# Antibody replacements against a Pseudomonas histidine kinase

The target is a histidine kinase from Pseudomonas, possibly a single domain: MSRNNIQQLQGTEAWYSLLQDRAALLANPGAHHSVLITEARKLYSGNTIDRDELSDMLEQADGALSYAVEALLDGHESD

The starting antibody Fv, numbered sequentially along each chain: VH: EVQLVQSGPELKKPGASVKVSCKASGYTFTKNFINWVRQAPGQGLEWMGWIYTRSGLPTYADDFKGRFVFSLDTSVSTAYLQISSLKAEDTAVYYCEREGNEGNWGQGTLVTVSS VL: DIQVTQSPSSLSASVGDRVTITCITSTDVDSFTNWYQQKPGKVPKLLISGASRLEPGVPSRFSGSGSGTDFTLTISSLQPEDVATYYCLQEYDTLATFGQGTKVEIK

All structures and outcomes here are computed predictions, with nothing measured in a laboratory.

## Trial 1: heavy-chain Y52F/E99D

Heavy-chain Y52 touches target I37 and L58 and hydrogen-bonds to D62. Heavy-chain E99 forms a salt bridge with target R41 and hydrogen bonds with Y44 and S45. With both replaced, predicted affinity is far lower than for the starting design, our initial baseline. The model cannot place the antibody reliably, and the two effects cannot be separated here.

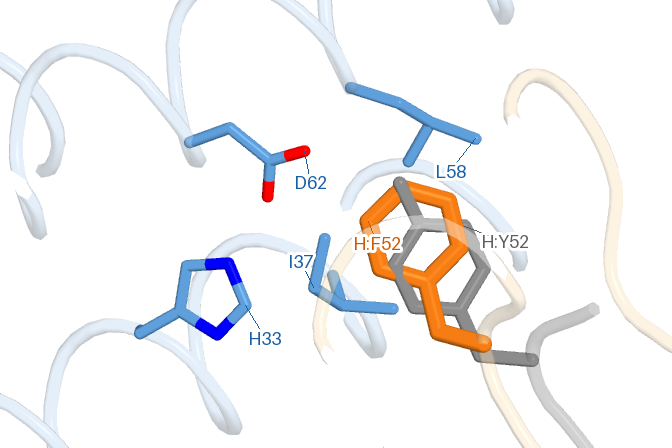
Heavy-chain Y52F is shown with the old side chain in gray, the new in orange, and target H33, I37, L58 and D62 in blue. These views use one predicted model apiece and draw its polar contacts as dashes; only those that persist from model to model count as bonds in the text.

## Trial 2: heavy-chain L57F

Heavy-chain L57, resting against target S34 and I37, becomes aromatic. Predicted affinity is about the same, so the baseline stands. Phenylalanine reaches the same two residues, suggesting room for extra bulk but no reward for it.

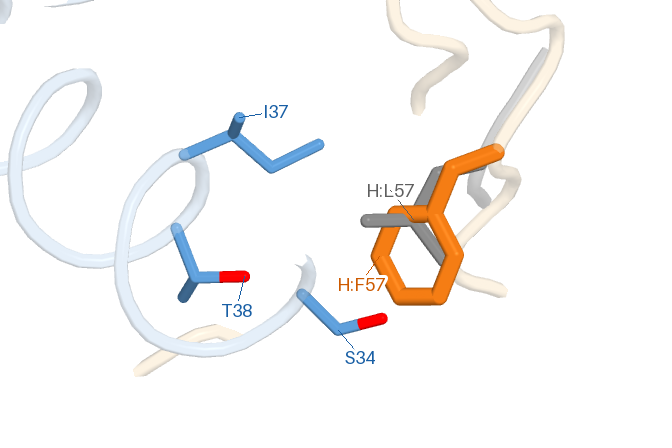
Heavy-chain L57F appears with target S34, I37 and T38.

## Trial 3: heavy-chain R98T

Heavy-chain R98 lies near target R51, another positive charge. Substituting neutral threonine is predicted to diminish binding sharply. No dependable complex emerges, and the contacts do not explain the loss. The arginine may support the shape of its loop, CDR-H3.

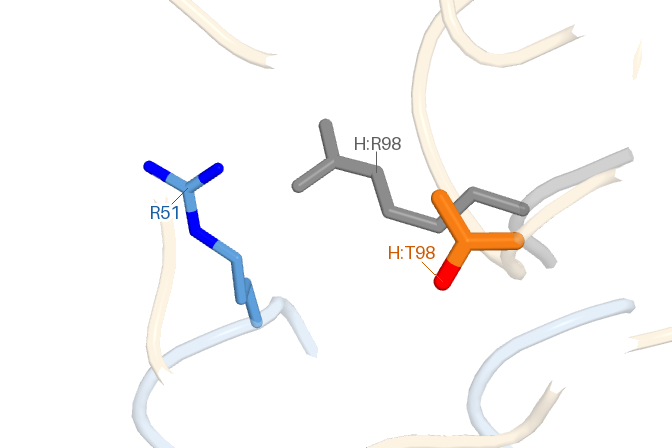
Heavy-chain R98T is drawn beside target R51.

## Trial 4: heavy-chain F33D/light-chain L95D

Heavy-chain F33 nestles among target I37, R41, L54 and L58, while light-chain L95 has no consistent target contact. With aspartate at both, predicted affinity is much lower. The binding arrangement becomes uncertain. Burying a charge in a largely hydrophobic patch is probably costly, though the light-chain replacement may contribute.

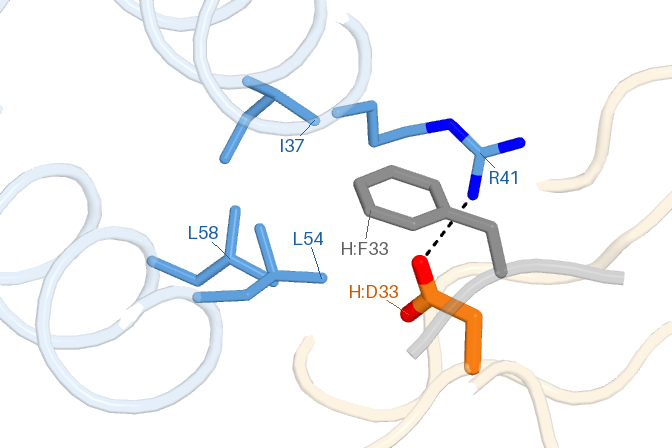
Heavy-chain F33D appears with target I37, R41, L54 and L58.

## Trial 5: heavy-chain Y52F

This replacement removes only the hydroxyl through which heavy-chain Y52 hydrogen-bonds to target D62. It is predicted to diminish binding greatly. The model finds no reliable placement even with the ring retained, which suggests that the bond matters. This replacement alone could account for trial 1.

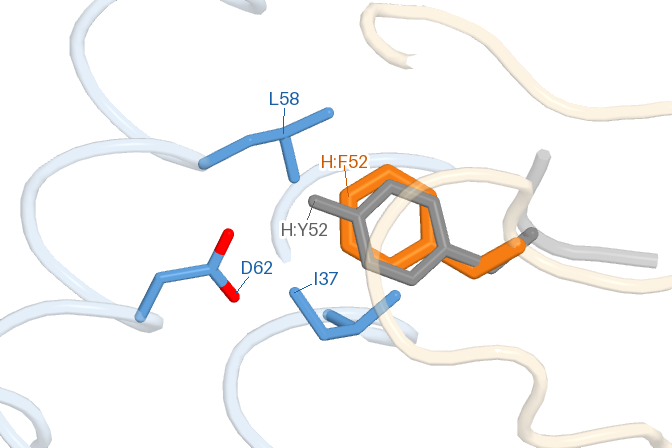
Heavy-chain Y52F is shown with target I37, L58 and D62.

## Trial 6: light-chain Y92I

Light-chain Y92 hydrogen-bonds through its backbone to target K42. Isoleucine leaves predicted affinity essentially unchanged and is not kept. The position loses regular contact, but light-chain D93 gains a salt bridge with target K42, possibly compensating.

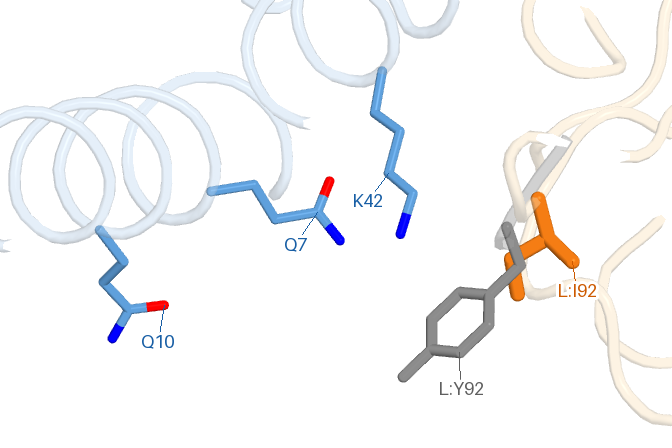
Light-chain Y92I appears with target Q7, Q10 and K42.

## Trial 7: heavy-chain N35Y/E99H

Both old residues engage target R41, heavy-chain N35 by a hydrogen bond and heavy-chain E99 by a salt bridge. Predicted affinity is far lower after the double replacement. No trustworthy structure results. Two rings may crowd the arginine, but neither is tested alone.

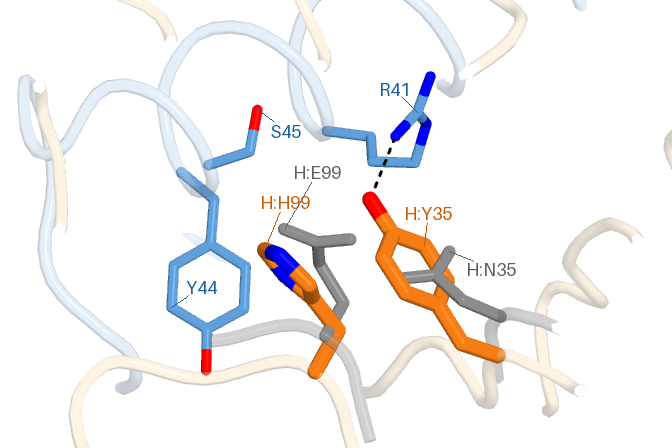
Heavy-chain N35Y/E99H is drawn with target R41, Y44 and S45.

## Trial 8: heavy-chain F33H

Heavy-chain F33, on the patch around target I37 and L58, takes a smaller, more polar ring. Predicted affinity is lower. The antibody sits differently, with the histidine's backbone hydrogen-bonding to target E59. Histidine probably fills the hydrophobic patch less well.

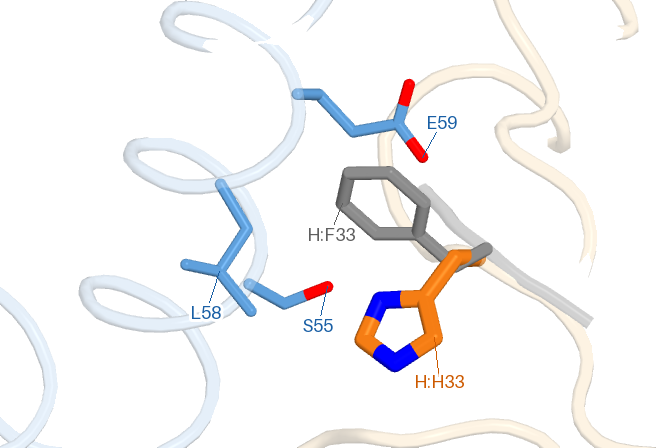
Heavy-chain F33H appears with target S55, L58 and E59, the old binder overlaid on the new pose.

## Trial 9: heavy-chain N35D

Heavy-chain N35, hydrogen-bonded to target R41, becomes an acid of similar size. The replacement is predicted to boost binding, and this design becomes the baseline. Aspartate forms a salt bridge with target R41, so the likely benefit is a complementary charge without added bulk. Elsewhere, light-chain F32 gains contact with target K42, while heavy-chain K31 and W50 lose contact with target S55 and I37, respectively.

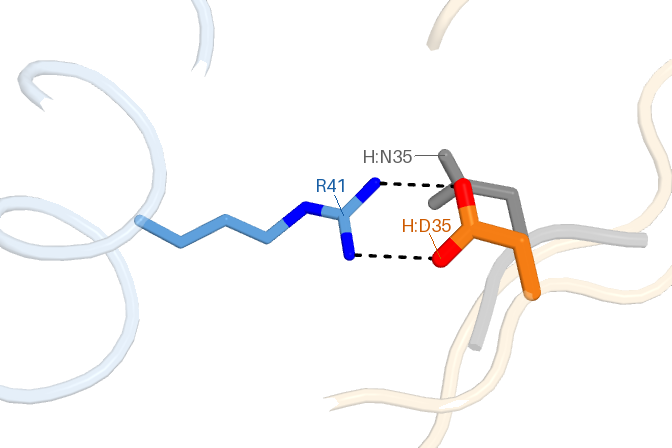
Heavy-chain N35D is shown beside target R41.

## Trial 10: heavy-chain F33M

Flexible methionine replaces the heavy-chain F33 ring that touches target I37, R41, L54 and L58. Against the new baseline, predicted affinity is lower. The antibody shifts, and methionine meets target L58 and E59 while its backbone hydrogen-bonds to target S55. Hydrophobic character alone seems insufficient here.

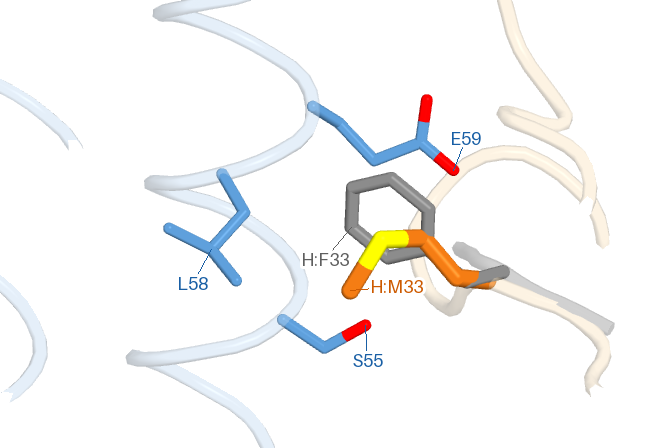
Heavy-chain F33M appears with target S55, L58 and E59, the old binder overlaid on the new pose.

## Trial 11: heavy-chain Y52S/R54Y

Heavy-chain Y52 and R54 both hold target D62, by a hydrogen bond and a salt bridge respectively. Replacing them is predicted to diminish binding severely. The model settles on no convincing arrangement. Losing the tyrosine could suffice, given trial 5, so the effect of heavy-chain R54Y remains unknown.

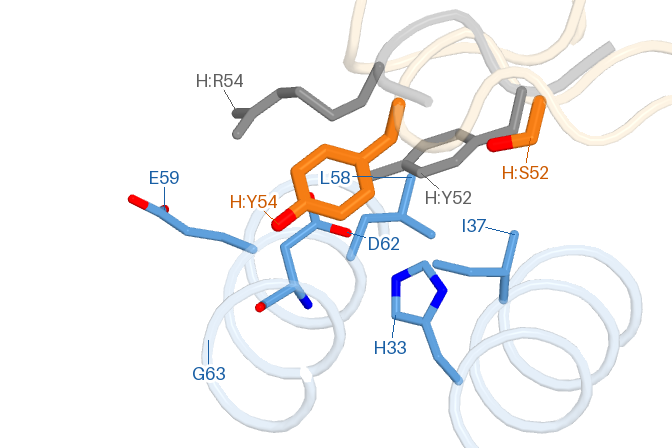
Heavy-chain Y52S/R54Y is overlaid on the earlier pose, with target residues including I37, L58 and D62.

## Trial 12: heavy-chain E99Q

In the baseline, heavy-chain E99 lies against target R41 and Y44 and pairs with the arginine's charge. Neutral glutamine gives similar predicted affinity and is not adopted. It loses the salt bridge, preserves the packing and adds a hydrogen bond to target S45. The charge appears dispensable, at least with heavy-chain D35 present.

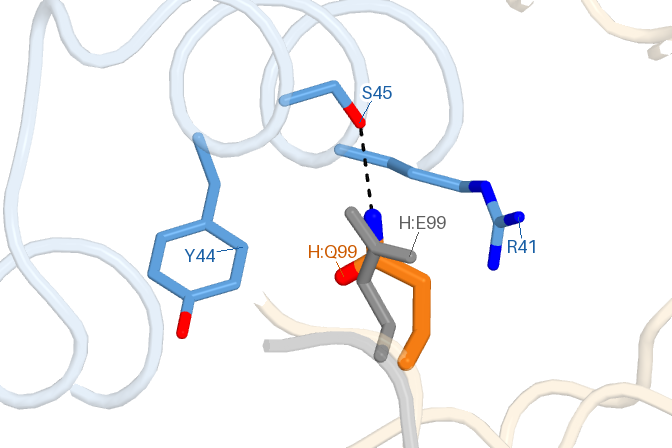
Heavy-chain E99Q is drawn with target R41, Y44 and S45.

## Trial 13: heavy-chain K31Y/light-chain F32V

Heavy-chain K31 forms a salt bridge with target E59, and light-chain F32 touches target K42 and G46. Predicted affinity is higher with the two replacements, and both join heavy-chain N35D in the baseline.

The tyrosine lies across target S55, L58 and E59, the valine meets target S45 and G46, and heavy-chain W50 regains target I37. Broader packing may outweigh the lost salt bridge, or the smaller valine may fit better. Neither replacement can be credited alone.

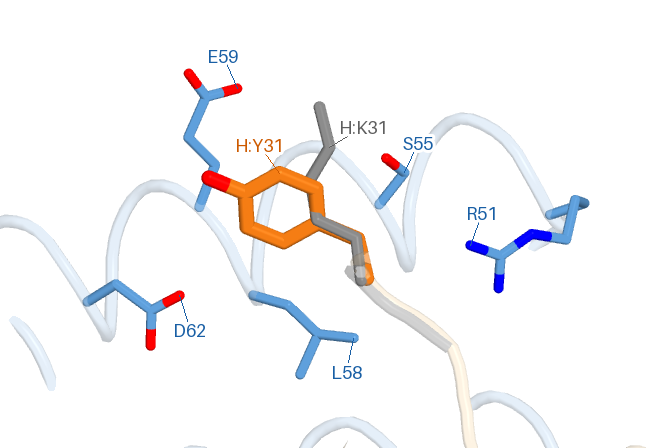
Heavy-chain K31Y appears with target R51, S55, L58, E59 and D62.

## Trial 14: light-chain V32I

Light-chain V32, against target S45 and G46, grows by one carbon. Predicted affinity holds roughly steady, so valine stays. Isoleucine also reaches target K42, a contact that apparently adds little.

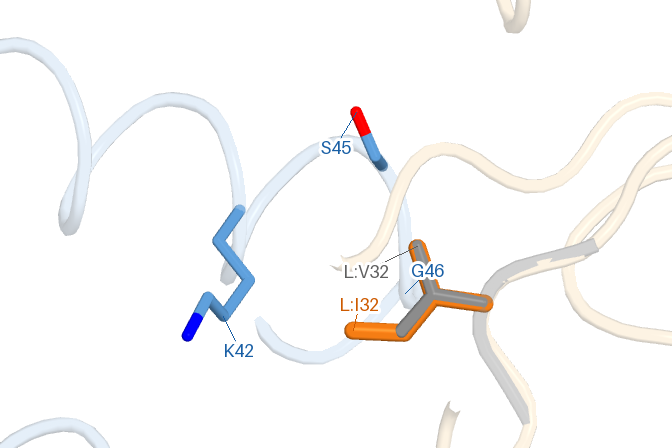
Light-chain V32I is shown with target K42, S45 and G46.

## Trial 15: heavy-chain Y31N

A small amide replaces the heavy-chain Y31 ring covering target S55, L58 and E59. There is no clear change in predicted affinity, and tyrosine remains. Asparagine hydrogen-bonds to target S55 and E59, while heavy-chain R54 recovers a salt bridge with target D62 that the baseline lacks. Polar contacts may offset the lost packing.

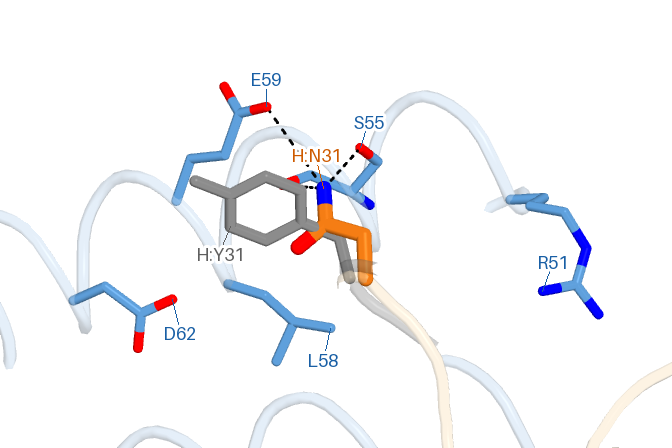
Heavy-chain Y31N is drawn with target R51, S55, L58, E59 and D62.

## Trial 16: heavy-chain F33I

Branched isoleucine replaces heavy-chain F33 amid target I37, R41, L54 and L58. Predicted affinity is much lower. Of those partners, isoleucine retains only R41, and heavy-chain D35 loses its salt bridge to that arginine, although a few contacts form elsewhere. Together with histidine and methionine, this points to a need for a broad, nonpolar ring.

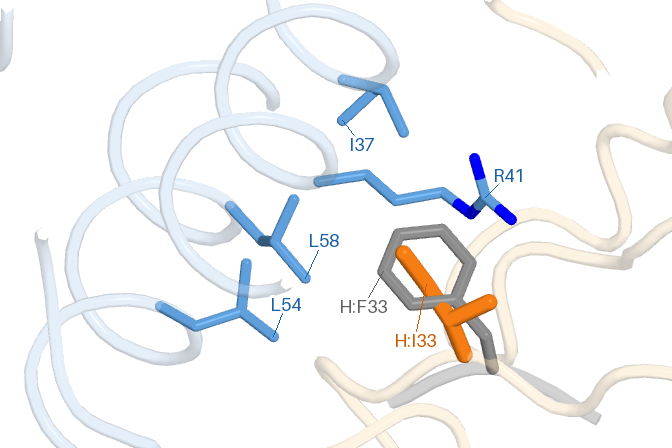
Heavy-chain F33I appears with target I37, R41, L54 and L58.

## Trial 17: heavy-chain Y31F

Heavy-chain Y31, on target S55, L58 and E59, loses its hydroxyl. Predicted affinity is comparable, leaving the baseline in place. Phenylalanine keeps that packing, and its backbone hydrogen-bonds to target R51. Unlike the hydroxyl of heavy-chain Y52, this one seems unnecessary.

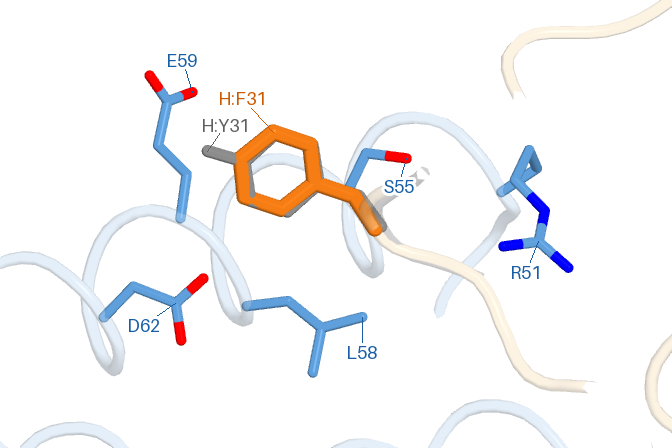
Heavy-chain Y31F is shown with target R51, S55, L58, E59 and D62.

## Heavy-chain K31Y/N35D with light-chain F32V

The best design carries the replacements from trials 9 and 13, and its predicted affinity is far higher than the starting design's.

Its sequence is: VH: EVQLVQSGPELKKPGASVKVSCKASGYTFTYNFIDWVRQAPGQGLEWMGWIYTRSGLPTYADDFKGRFVFSLDTSVSTAYLQISSLKAEDTAVYYCEREGNEGNWGQGTLVTVSS VL: DIQVTQSPSSLSASVGDRVTITCITSTDVDSVTNWYQQKPGKVPKLLISGASRLEPGVPSRFSGSGSGTDFTLTISSLQPEDVATYYCLQEYDTLATFGQGTKVEIK

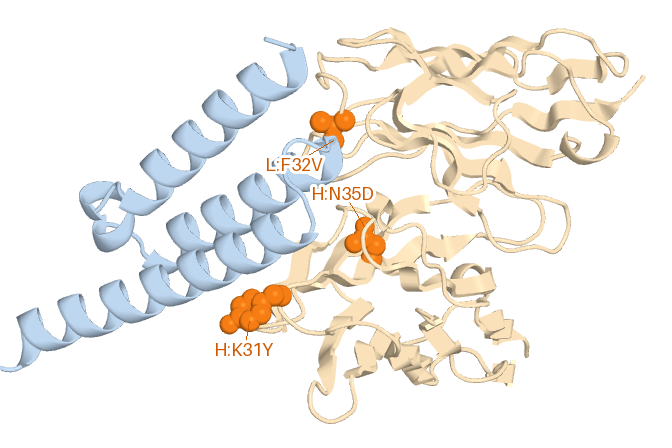
The whole complex shows the target in pale blue and the binder in pale orange, with heavy-chain K31Y/N35D and light-chain F32V as orange spheres.

## What this target wants from a binder

The predictions favor phenylalanine at heavy-chain 33, against target I37, R41, L54 and L58, and tyrosine at heavy-chain 52, hydrogen-bonded to target D62. They also favor a compact acid at heavy-chain 35 to pair with target R41. At heavy-chain 99, either glutamate or glutamine serves when that acid is present.

Other positions are more permissive. Heavy-chain Y31 and light-chain V32 are favored as a pair, yet asparagine or phenylalanine at the former, or isoleucine at the latter, does about as well. Heavy-chain 57 accepts phenylalanine, and light-chain 92 accepts isoleucine.

The predictions argue against polar or nonaromatic residues at heavy-chain 33, removing the heavy-chain Y52 hydroxyl, and placing rings at heavy-chain 35 and 99 together. They also favor keeping heavy-chain R98 over threonine, despite the like charge on nearby target R51.